# Interface swaps in a nanobody against an acylphosphatase-like protein

The target is an acylphosphatase-like domain-containing protein from a marine metagenome.

Target sequence: MSKITRFVVKGHVQGVGFRWATREQALQRGLCGWVQNCSDGSVEVLAKGAENTLSSFKTWLWQGPSGSRVSEIHVTLKEEESVADTFYIR

Starting nanobody (VHH), numbered sequentially along the chain: QVQLQESGGGLVQSGGSLRLSCAASRNISSLVLVGWYRQAPGNQRELVASITRFGETDYVDSVKGRFTISRDIAENTVYLQMNSLNPEDTAVYYCKGRLVVRGILYGYWGKGTQVTVSS

Folding the sequences together gives this model.
């Protein structure tokens, strides 16, 4: 069963290639959704996919790309909503 | 473009087993995700099992412990081993492969194979 999960990634996560790396990791897992920078310095991710795939994706988010430092990830399950059939940066 | 062909369906008695095959026209290691779906008459097509290119698997609760998805890169095929079948597993089973081309995630469906489980 596919789930939709919102991640808010906090730390030193902007200006370090985080969004580009996130898109790559999501595409390589067949996840759909998007990633964006937030004005408070966090990175927000919406991802749709299977439970174990989202779990492995979350594990990668904690590592992030070289040069990043992740301090917190806030996770929210989302109700059924429209998600594009790919993964993009917005 | 990827072409997918399912095989291995058929009629089996309750409690029996079947192995479905999904053969791909391209190297399956290039597919980021392969899933088995099923559709019974009057129902929407539903995901049954999936496997990522990293080997991570997922299953719907109704098949956990009974079905196993796997792949054989040398044979260019993804399998669905279905054990302890019951009549509620009766459906057309479809293979779906996902491929990334220039940052876009595409999906390709097979034509399906019928599985019928008699009581």
């Amino acid at each position: 069963m596919s789930k939709i999960t919102r991640f808010v990634v906090k730390g030193h996560v902007q200006g370090v290639g985080f969004r580009w790396a996130t898109r790559e990791q999501a595409l390589q897992r067949g996840l759909c959704g998007w990633v964006q920078n937030c004005s408070d310095g966090s990175v927000e991710v919406l991802a749709k996919g299977a439970e174990n795939t989202l779990s492995s994706f979350k594990t990668w988010l904690w590592q992030g790309p070289s040069g990043s430092r992740v301090s917190e990830i806030h996770v929210t399950l989302k109700e059924e909503e429209s998600v594009a059939d790919t993964f993009y940066i917005r | 473009q990827v072409q997918l062909q399912e095989s291995g369906g058929g009629l089996v008695q309750s409690g029996g087993s079947l192995r479905l095959s999904c053969a791909a026209s391209r190297n399956i290691s290039s597919l980021v995700l392969v899933g088995w779906y099923r559709q019974a008459p009057g129902n929407q097509r539903e995901l049954v099992a999936s496997i990522t290119r990293f080997g991570e698997t997922d299953y719907v609760d109704s098949v956990k412990g009974r079905f196993t998805i796997s792949r054989d890169i040398a044979e260019n095929t993804v399998y669905l081993q279905m054990n302890s079948l019951n009549p509620e597993d009766t459906a057309v089973y479809y293979c779906k492969g996902r491929l990334v081309v220039r940052g876009i995630l595409y999906g390709y469906w097979g034509k399906g194979t019928q599985v019928t489980v008699s009581s």

All structures and binding effects described here are computed, and none has been measured.

## Round 1: Glu56Asp + Leu99Arg

Glu56Asp + Leu99Arg is predicted to be deleterious relative to the starting nanobody, which remains the template (the best design so far). In CDR2, the shorter Asp56 keeps the hydrogen bond to target Ser56, while CDR3 position 99 has no lasting contact as either leucine or arginine. Elsewhere, binder Leu105 loses its packing and backbone hydrogen bond with target Thr86.

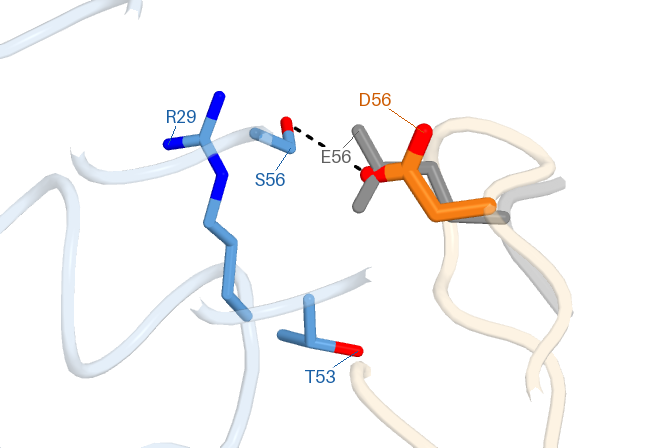
Glu56Asp, with the old side chain in gray, the new one in orange, and target Arg29, Thr53 and Ser56 in blue. Throughout, dashed lines are the polar contacts of just the one model drawn; a bond that most other predictions lack is treated as absent in the text.

## Round 2: Asp58Lys + Arg98Lys

With Asp58Lys + Arg98Lys, computed binding goes down sharply. In the template, Asp58 hydrogen-bonds to the backbone of target Glu51, Asn52 and Thr53 and to the Thr53 side chain, while binder Arg98 forms a salt bridge with target Asp85. The variant cannot be placed reliably. Lysine cannot accept hydrogen bonds as a carboxylate does, making position 58 the likelier cause, although neither swap is tested alone.

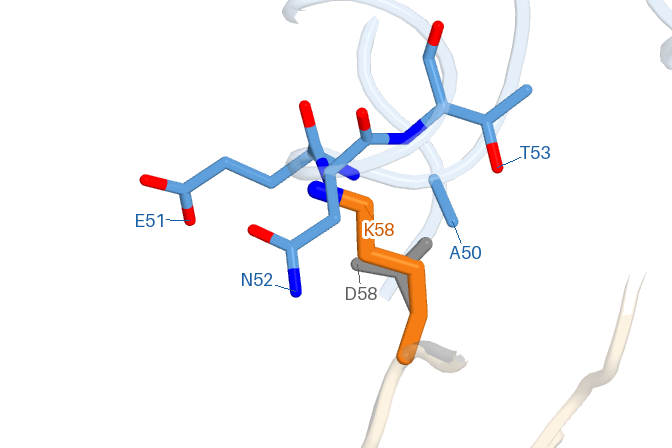
Asp58Lys, superimposed on the template's pose, beside target Ala50, Glu51, Asn52 and Thr53.

## Round 3: Glu56Asp

Glu56Asp alone is predicted to be strongly harmful. The hydrogen bond from Glu56 to target Ser56 fades to a marginal contact, and binder Leu105 again lets go of target Thr86. Shorter reach is an incomplete explanation, since aspartate does bond to Ser56 in round 1.

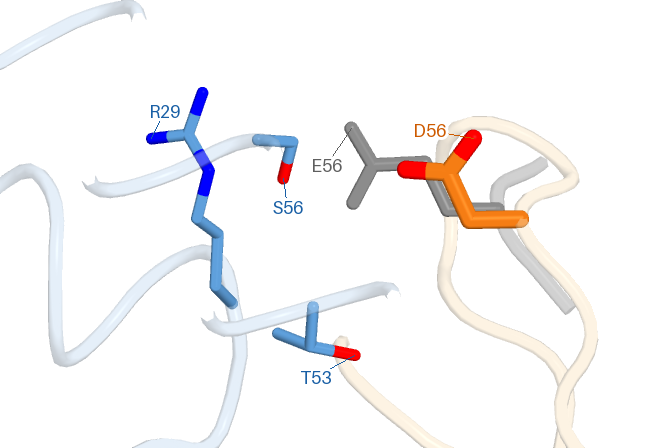
Glu56Asp beside target Arg29, Thr53 and Ser56.

## Round 4: Glu56Gly + Thr57Ser

The Glu56Gly + Thr57Ser variant is a much poorer predicted binder, with no well-defined binding mode. Glycine removes the side chain that bonds to target Ser56. Binder Thr57 bonds to target Asn52 through its backbone, which serine retains, but both swaps may make this stretch of CDR2 more flexible.

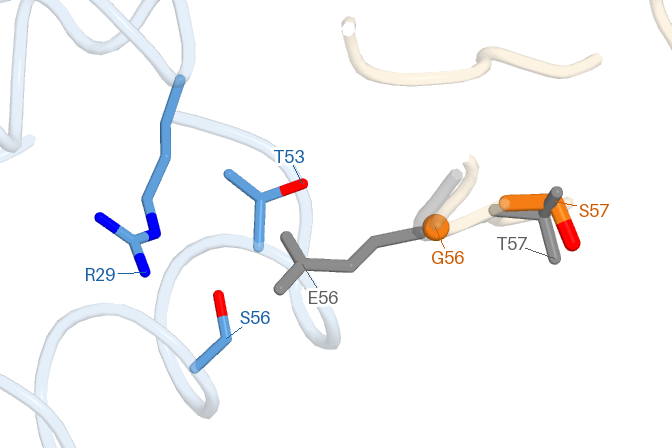
Glu56Gly + Thr57Ser, superimposed on the template's pose, near target Arg29, Thr53 and Ser56.

## Round 5: Arg53Leu + Gly103Asp

Arg53Leu + Gly103Asp is predicted to be highly deleterious, and the nanobody's position becomes uncertain. Leucine cannot reproduce the hydrogen bond from Arg53 to target Gln28. Binder Gly103 bonds through its backbone to target Arg23, and an aspartate here may sit poorly near target Glu24 and Leu27. Either swap could be responsible.

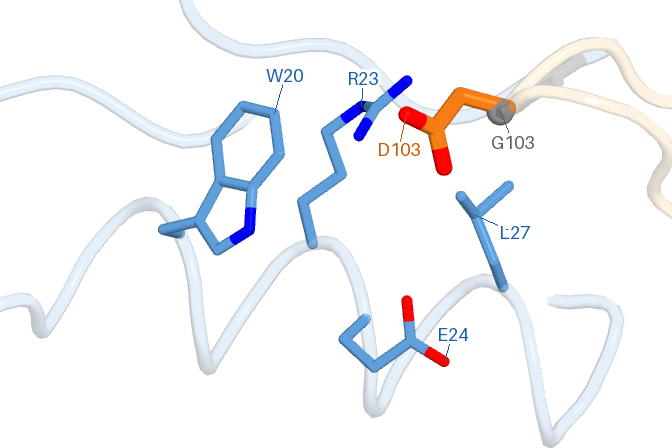
Gly103Asp, superimposed on the template's pose, with target Trp20, Arg23, Glu24 and Leu27.

## Round 6: Phe54Ile + Leu105His

The modelled interface deteriorates severely with Phe54Ile + Leu105His, leaving no dependable structure to inspect. In the template, Phe54 rests against target Gln28 and Arg29, and Leu105 against target Gly30 and Thr86. Polar histidine may be a poor substitute for leucine's nonpolar packing, but its effect cannot be separated from that of isoleucine.

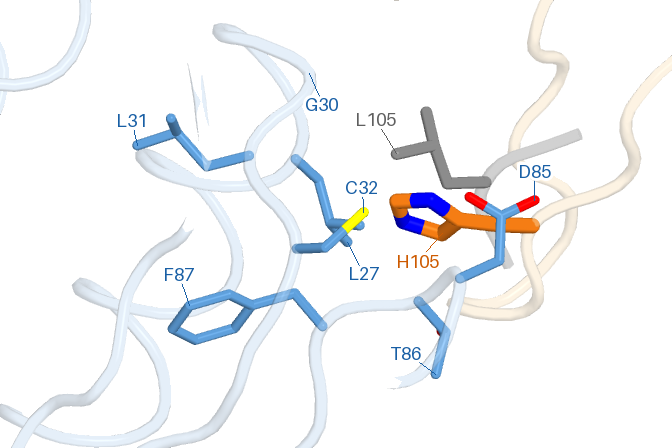
Leu105His among target residues including Leu27, Gly30, Cys32 and Thr86.

## Round 7: Gly103Tyr + Leu105Arg

Gly103Tyr + Leu105Arg gives a far poorer predicted binder that settles into no clear orientation. Tyrosine adds a ring where glycine offers only backbone to target Arg23. Arginine puts a charge where leucine lies against target Gly30, and burying that charge could be costly.

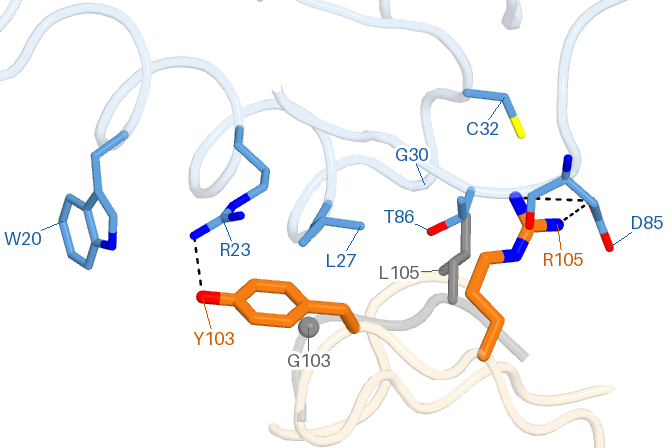
Gly103Tyr + Leu105Arg with target residues including Arg23, Leu27, Gly30 and Thr86.

## Round 8: Val32Phe + Leu105Val

After Val32Phe + Leu105Val, computed binding goes down steeply, and the complex is too uncertain to assign contacts. In CDR1, phenylalanine may crowd the spot where Val32 meets target Gln28. Valine at binder position 105 may be too short to fill leucine's place by target Gly30 and Thr86.

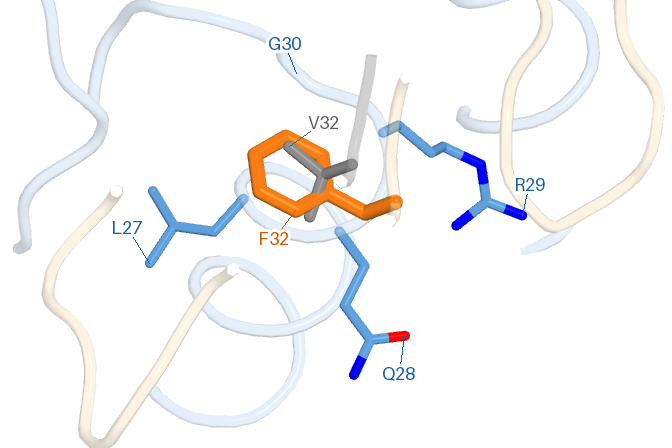
Val32Phe next to target Leu27, Gln28, Arg29 and Gly30.

## Round 9: Ile104Gln

Ile104Gln is predicted to be harmful. Both isoleucine and the more polar glutamine only graze target Thr86, so the contacts do not explain the result.

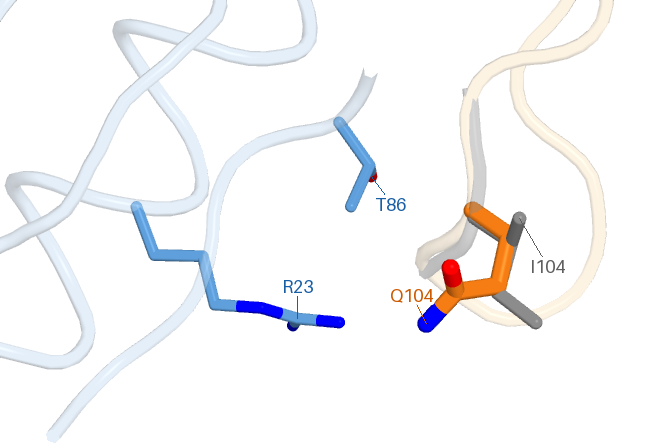
Ile104Gln near target Arg23 and Thr86.

## Round 10: Leu105Met

With Leu105Met, the modelled interface deteriorates greatly. Methionine keeps contact with target Gly30 and reaches Leu27, but gives up the packing and backbone hydrogen bond with Thr86. Binder Leu33 also leaves target Gly30, and binder Asp58 loses part of its hold on target Asn52 and Thr53. Hydrophobicity alone appears insufficient here, and side-chain shape may influence how the other loops sit.

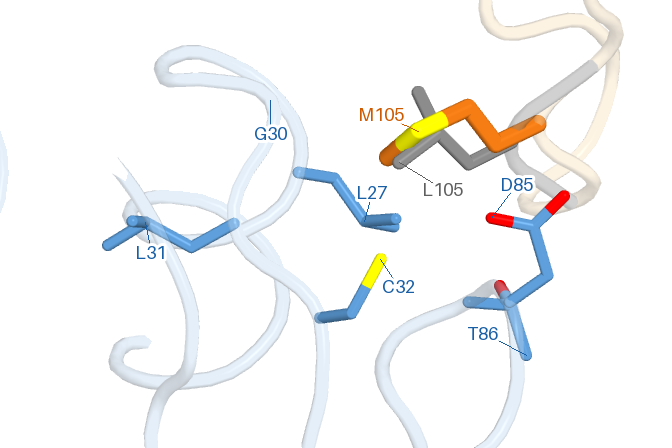
Leu105Met with target Leu27, Gly30, Leu31, Cys32, Asp85 and Thr86.

## Round 11: Thr52Asn + Arg53Ala

Thr52Asn + Arg53Ala is predicted to be strongly deleterious. Where Thr52 only brushes target Arg29 and Thr53, Asn52 lies against Arg29 and bonds to its backbone. Ala53 replaces arginine's hydrogen bond to target Gln28 with one between backbones. Meanwhile, binder Asp58 loses its packing against target Asn52 and its bonds to the Asn52 and Thr53 backbone, so the new contacts may come at the expense of more valuable ones.

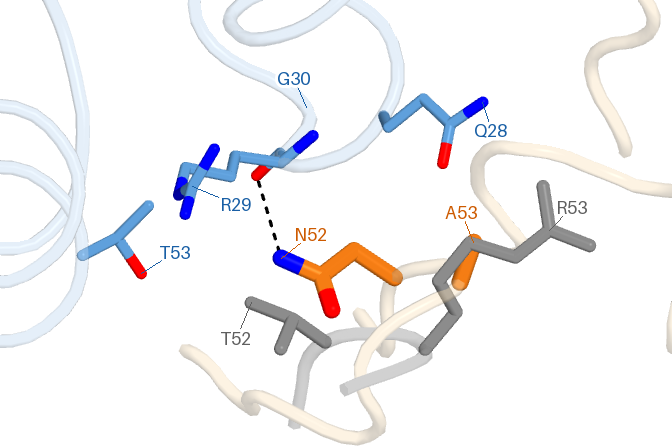
Thr52Asn + Arg53Ala beside target Gln28, Arg29, Gly30 and Thr53.

## Round 12: Thr52Gly + Leu105Phe

Thr52Gly + Leu105Phe is predicted to be roughly neutral and is not carried forward. Gly52 makes no persistent contact, whereas Phe105 spreads across target Leu27, Gly30, Leu31, Cys32, Asp85 and Thr86, without leucine's backbone bond to Thr86. Binder Glu56 gains a salt bridge with target Arg29 and contact with Asn52, and binder Val32 replaces Leu33 against target Gly30. Binder Asp58, however, loses its bonds to target Thr53. Gains and losses plausibly cancel.

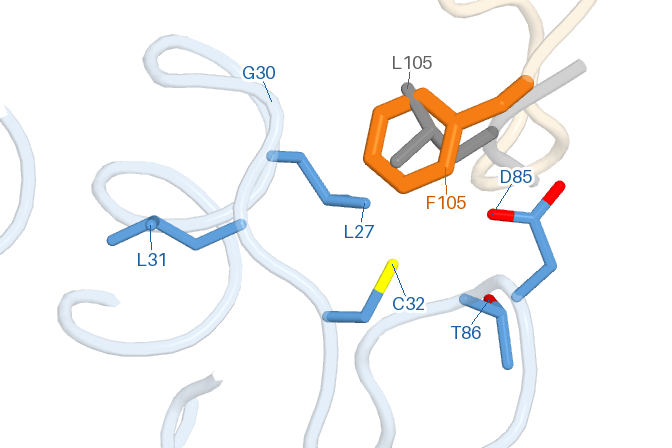
Leu105Phe with target Leu27, Gly30, Leu31, Cys32, Asp85 and Thr86.

## Round 13: Leu33Val

The Leu33Val variant is a much poorer predicted binder. Leu33 in CDR1 covers target Gly30, which valine hardly reaches, and binder Asp58 loses its bond to the side chain of target Thr53. Because glycine has no side chain, the binder probably has to supply the length needed for close packing.

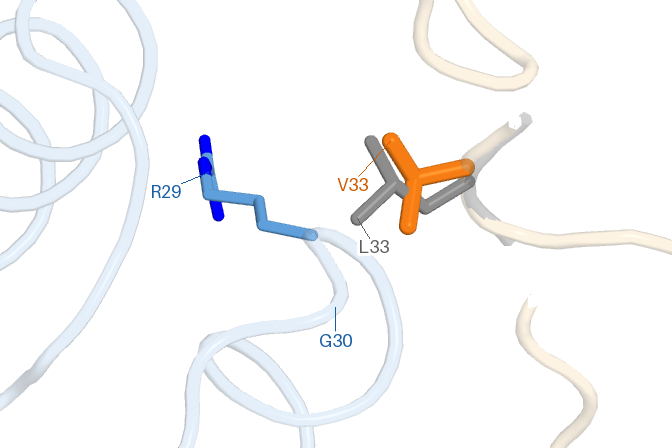
Leu33Val opposite target Arg29 and Gly30.

## Round 14: Arg53Gln + Val100Arg

Arg53Gln + Val100Arg is predicted to be very harmful, and no trustworthy arrangement of the complex emerges. Binder Val100 makes a nonpolar contact with target Leu27, for which a long, charged arginine seems ill suited. Glutamine may also fail to preserve the bond from binder Arg53 to target Gln28.

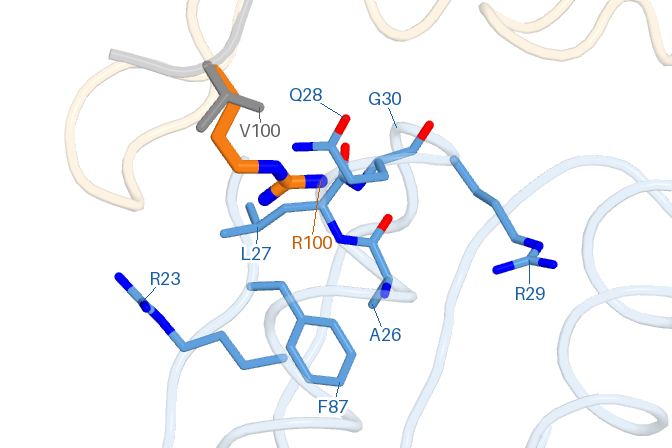
Val100Arg, superimposed on the template's pose, with target residues including Arg23, Leu27 and Gln28.

## Round 15: Leu99Arg + Gly103Tyr

Leu99Arg + Gly103Tyr is predicted to be beneficial, and this variant becomes the template. Position 99 still has no stable partner. Tyr103 exchanges glycine's backbone bond to target Arg23 for packing against Arg23 and Leu27, while binder Leu105 loses its backbone bond to target Thr86.

An aromatic ring suits both arginine's flat guanidinium group and leucine's hydrocarbon surface, although a contribution from Arg99 cannot be excluded. The result also points to Leu105Arg as the likelier problem in round 7.

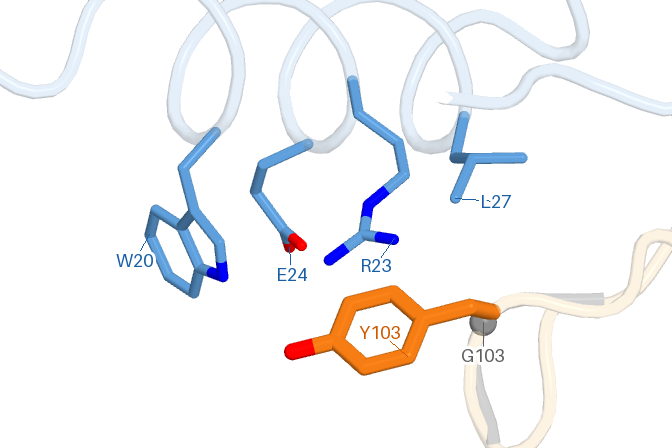
Gly103Tyr with target Trp20, Arg23, Glu24 and Leu27.

## Round 16: Glu56Asp

With Glu56Asp on the new template, computed binding goes up, and the swap is kept. Asp56 preserves the hydrogen bond to target Ser56 and adds packing against target Thr53.

The same swap is predicted to be deleterious alone in round 3 and alongside Leu99Arg in round 1. The present design differs from the round 1 variant only by Tyr103, suggesting that this CDR3 residue seats the nanobody in a way that suits the shorter acid in CDR2.

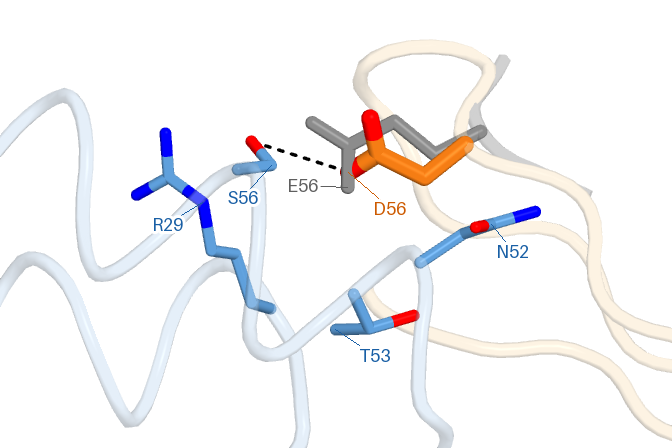
Glu56Asp beside target Arg29, Asn52, Thr53 and Ser56.

## Round 17: Phe54Pro + Ile104Gln

The modelled interface improves with Phe54Pro + Ile104Gln, and both swaps enter the template. Pro54 retains phenylalanine's contact with target Arg29 but not that with Gln28. Gln104 lightly touches target Thr86, where Ile104 has no consistent contact, and binder Val32 gains packing against target Leu27. Proline may stiffen the CDR2 turn in a useful shape. Ile104Gln alone is predicted to be harmful in round 9, but the template has since changed, so neither swap can take sole credit.

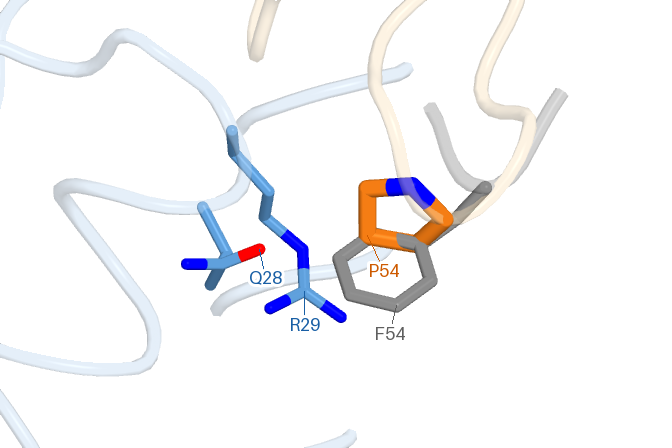
Phe54Pro next to target Gln28 and Arg29.

## Round 18: Arg53Phe + Tyr103Met

Arg53Phe + Tyr103Met yields a poorer predicted binder, and the template stays unchanged. Phe53 lies against target Gln28 but lacks arginine's hydrogen bond. Met103 keeps the packing against target Arg23 and Leu27 and the backbone bond to target Thr86 that Tyr103 makes in this template, and adds a backbone bond to Arg23. The cost may reflect the lost polar contact, the lost tyrosine ring, or both.

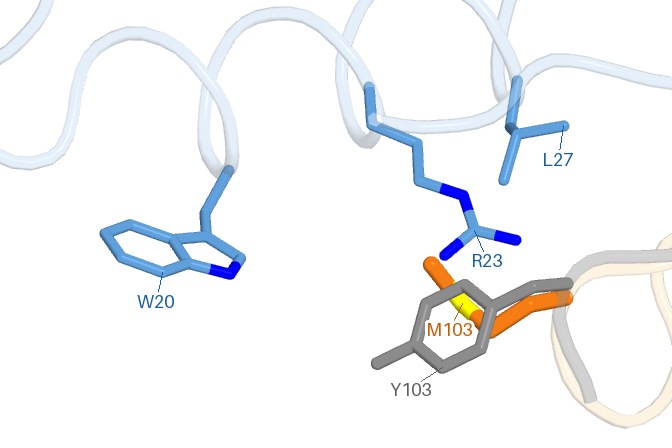
Tyr103Met with target Trp20, Arg23 and Leu27.

## Phe54Pro + Glu56Asp + Leu99Arg + Gly103Tyr + Ile104Gln

The best design overall is the template from round 17, a far better predicted binder than the starting nanobody, with a confidently modelled interface.

Final sequence: QVQLQESGGGLVQSGGSLRLSCAASRNISSLVLVGWYRQAPGNQRELVASITRPGDTDYVDSVKGRFTISRDIAENTVYLQMNSLNPEDTAVYYCKGRRVVRYQLYGYWGKGTQVTVSS

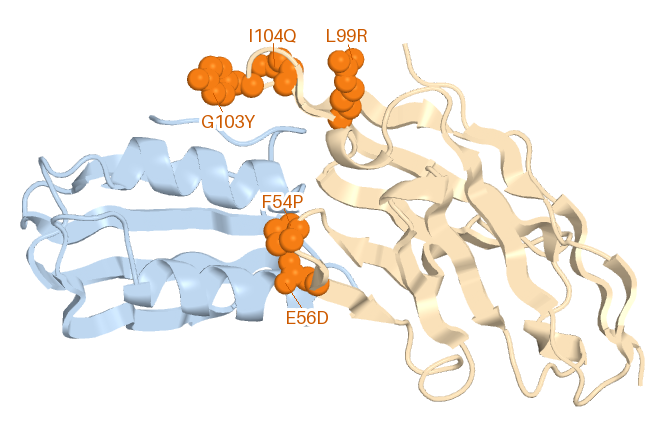
The whole final complex, with the target in pale blue, the binder in pale orange and the side chains that differ from the start as orange spheres.

## What the predictions favor against this target

In CDR2, the predictions favor acidic side chains. Binder Asp58 bonds to the target backbone from Glu51 to Thr53, and binder Asp56 engages target Thr53 and Ser56 while forming a salt bridge with Arg29. Aspartate is preferred to glutamate at position 56 only in the background containing Tyr103. Binder Arg53 supplies a hydrogen bond to target Gln28, and Arg98 in CDR3 pairs with target Asp85.

Around target Leu27 and Gly30, the predictions favor closely fitted nonpolar side chains: binder Val32, Leu33, Val100 and Leu105, with Tyr103 extending the packing to target Arg23. Proline is accommodated at binder position 54, against target Arg29, and framework Leu47 and Val60 meet target Met1.

The clearest swaps to avoid are Leu33Val and Leu105Met, conservative though they look. Paired swaps argue more tentatively against lysine at binder position 58, glycine at 56, replacing Arg53, bulk at 32, charge at 100 or 103, and polar or smaller residues at 105.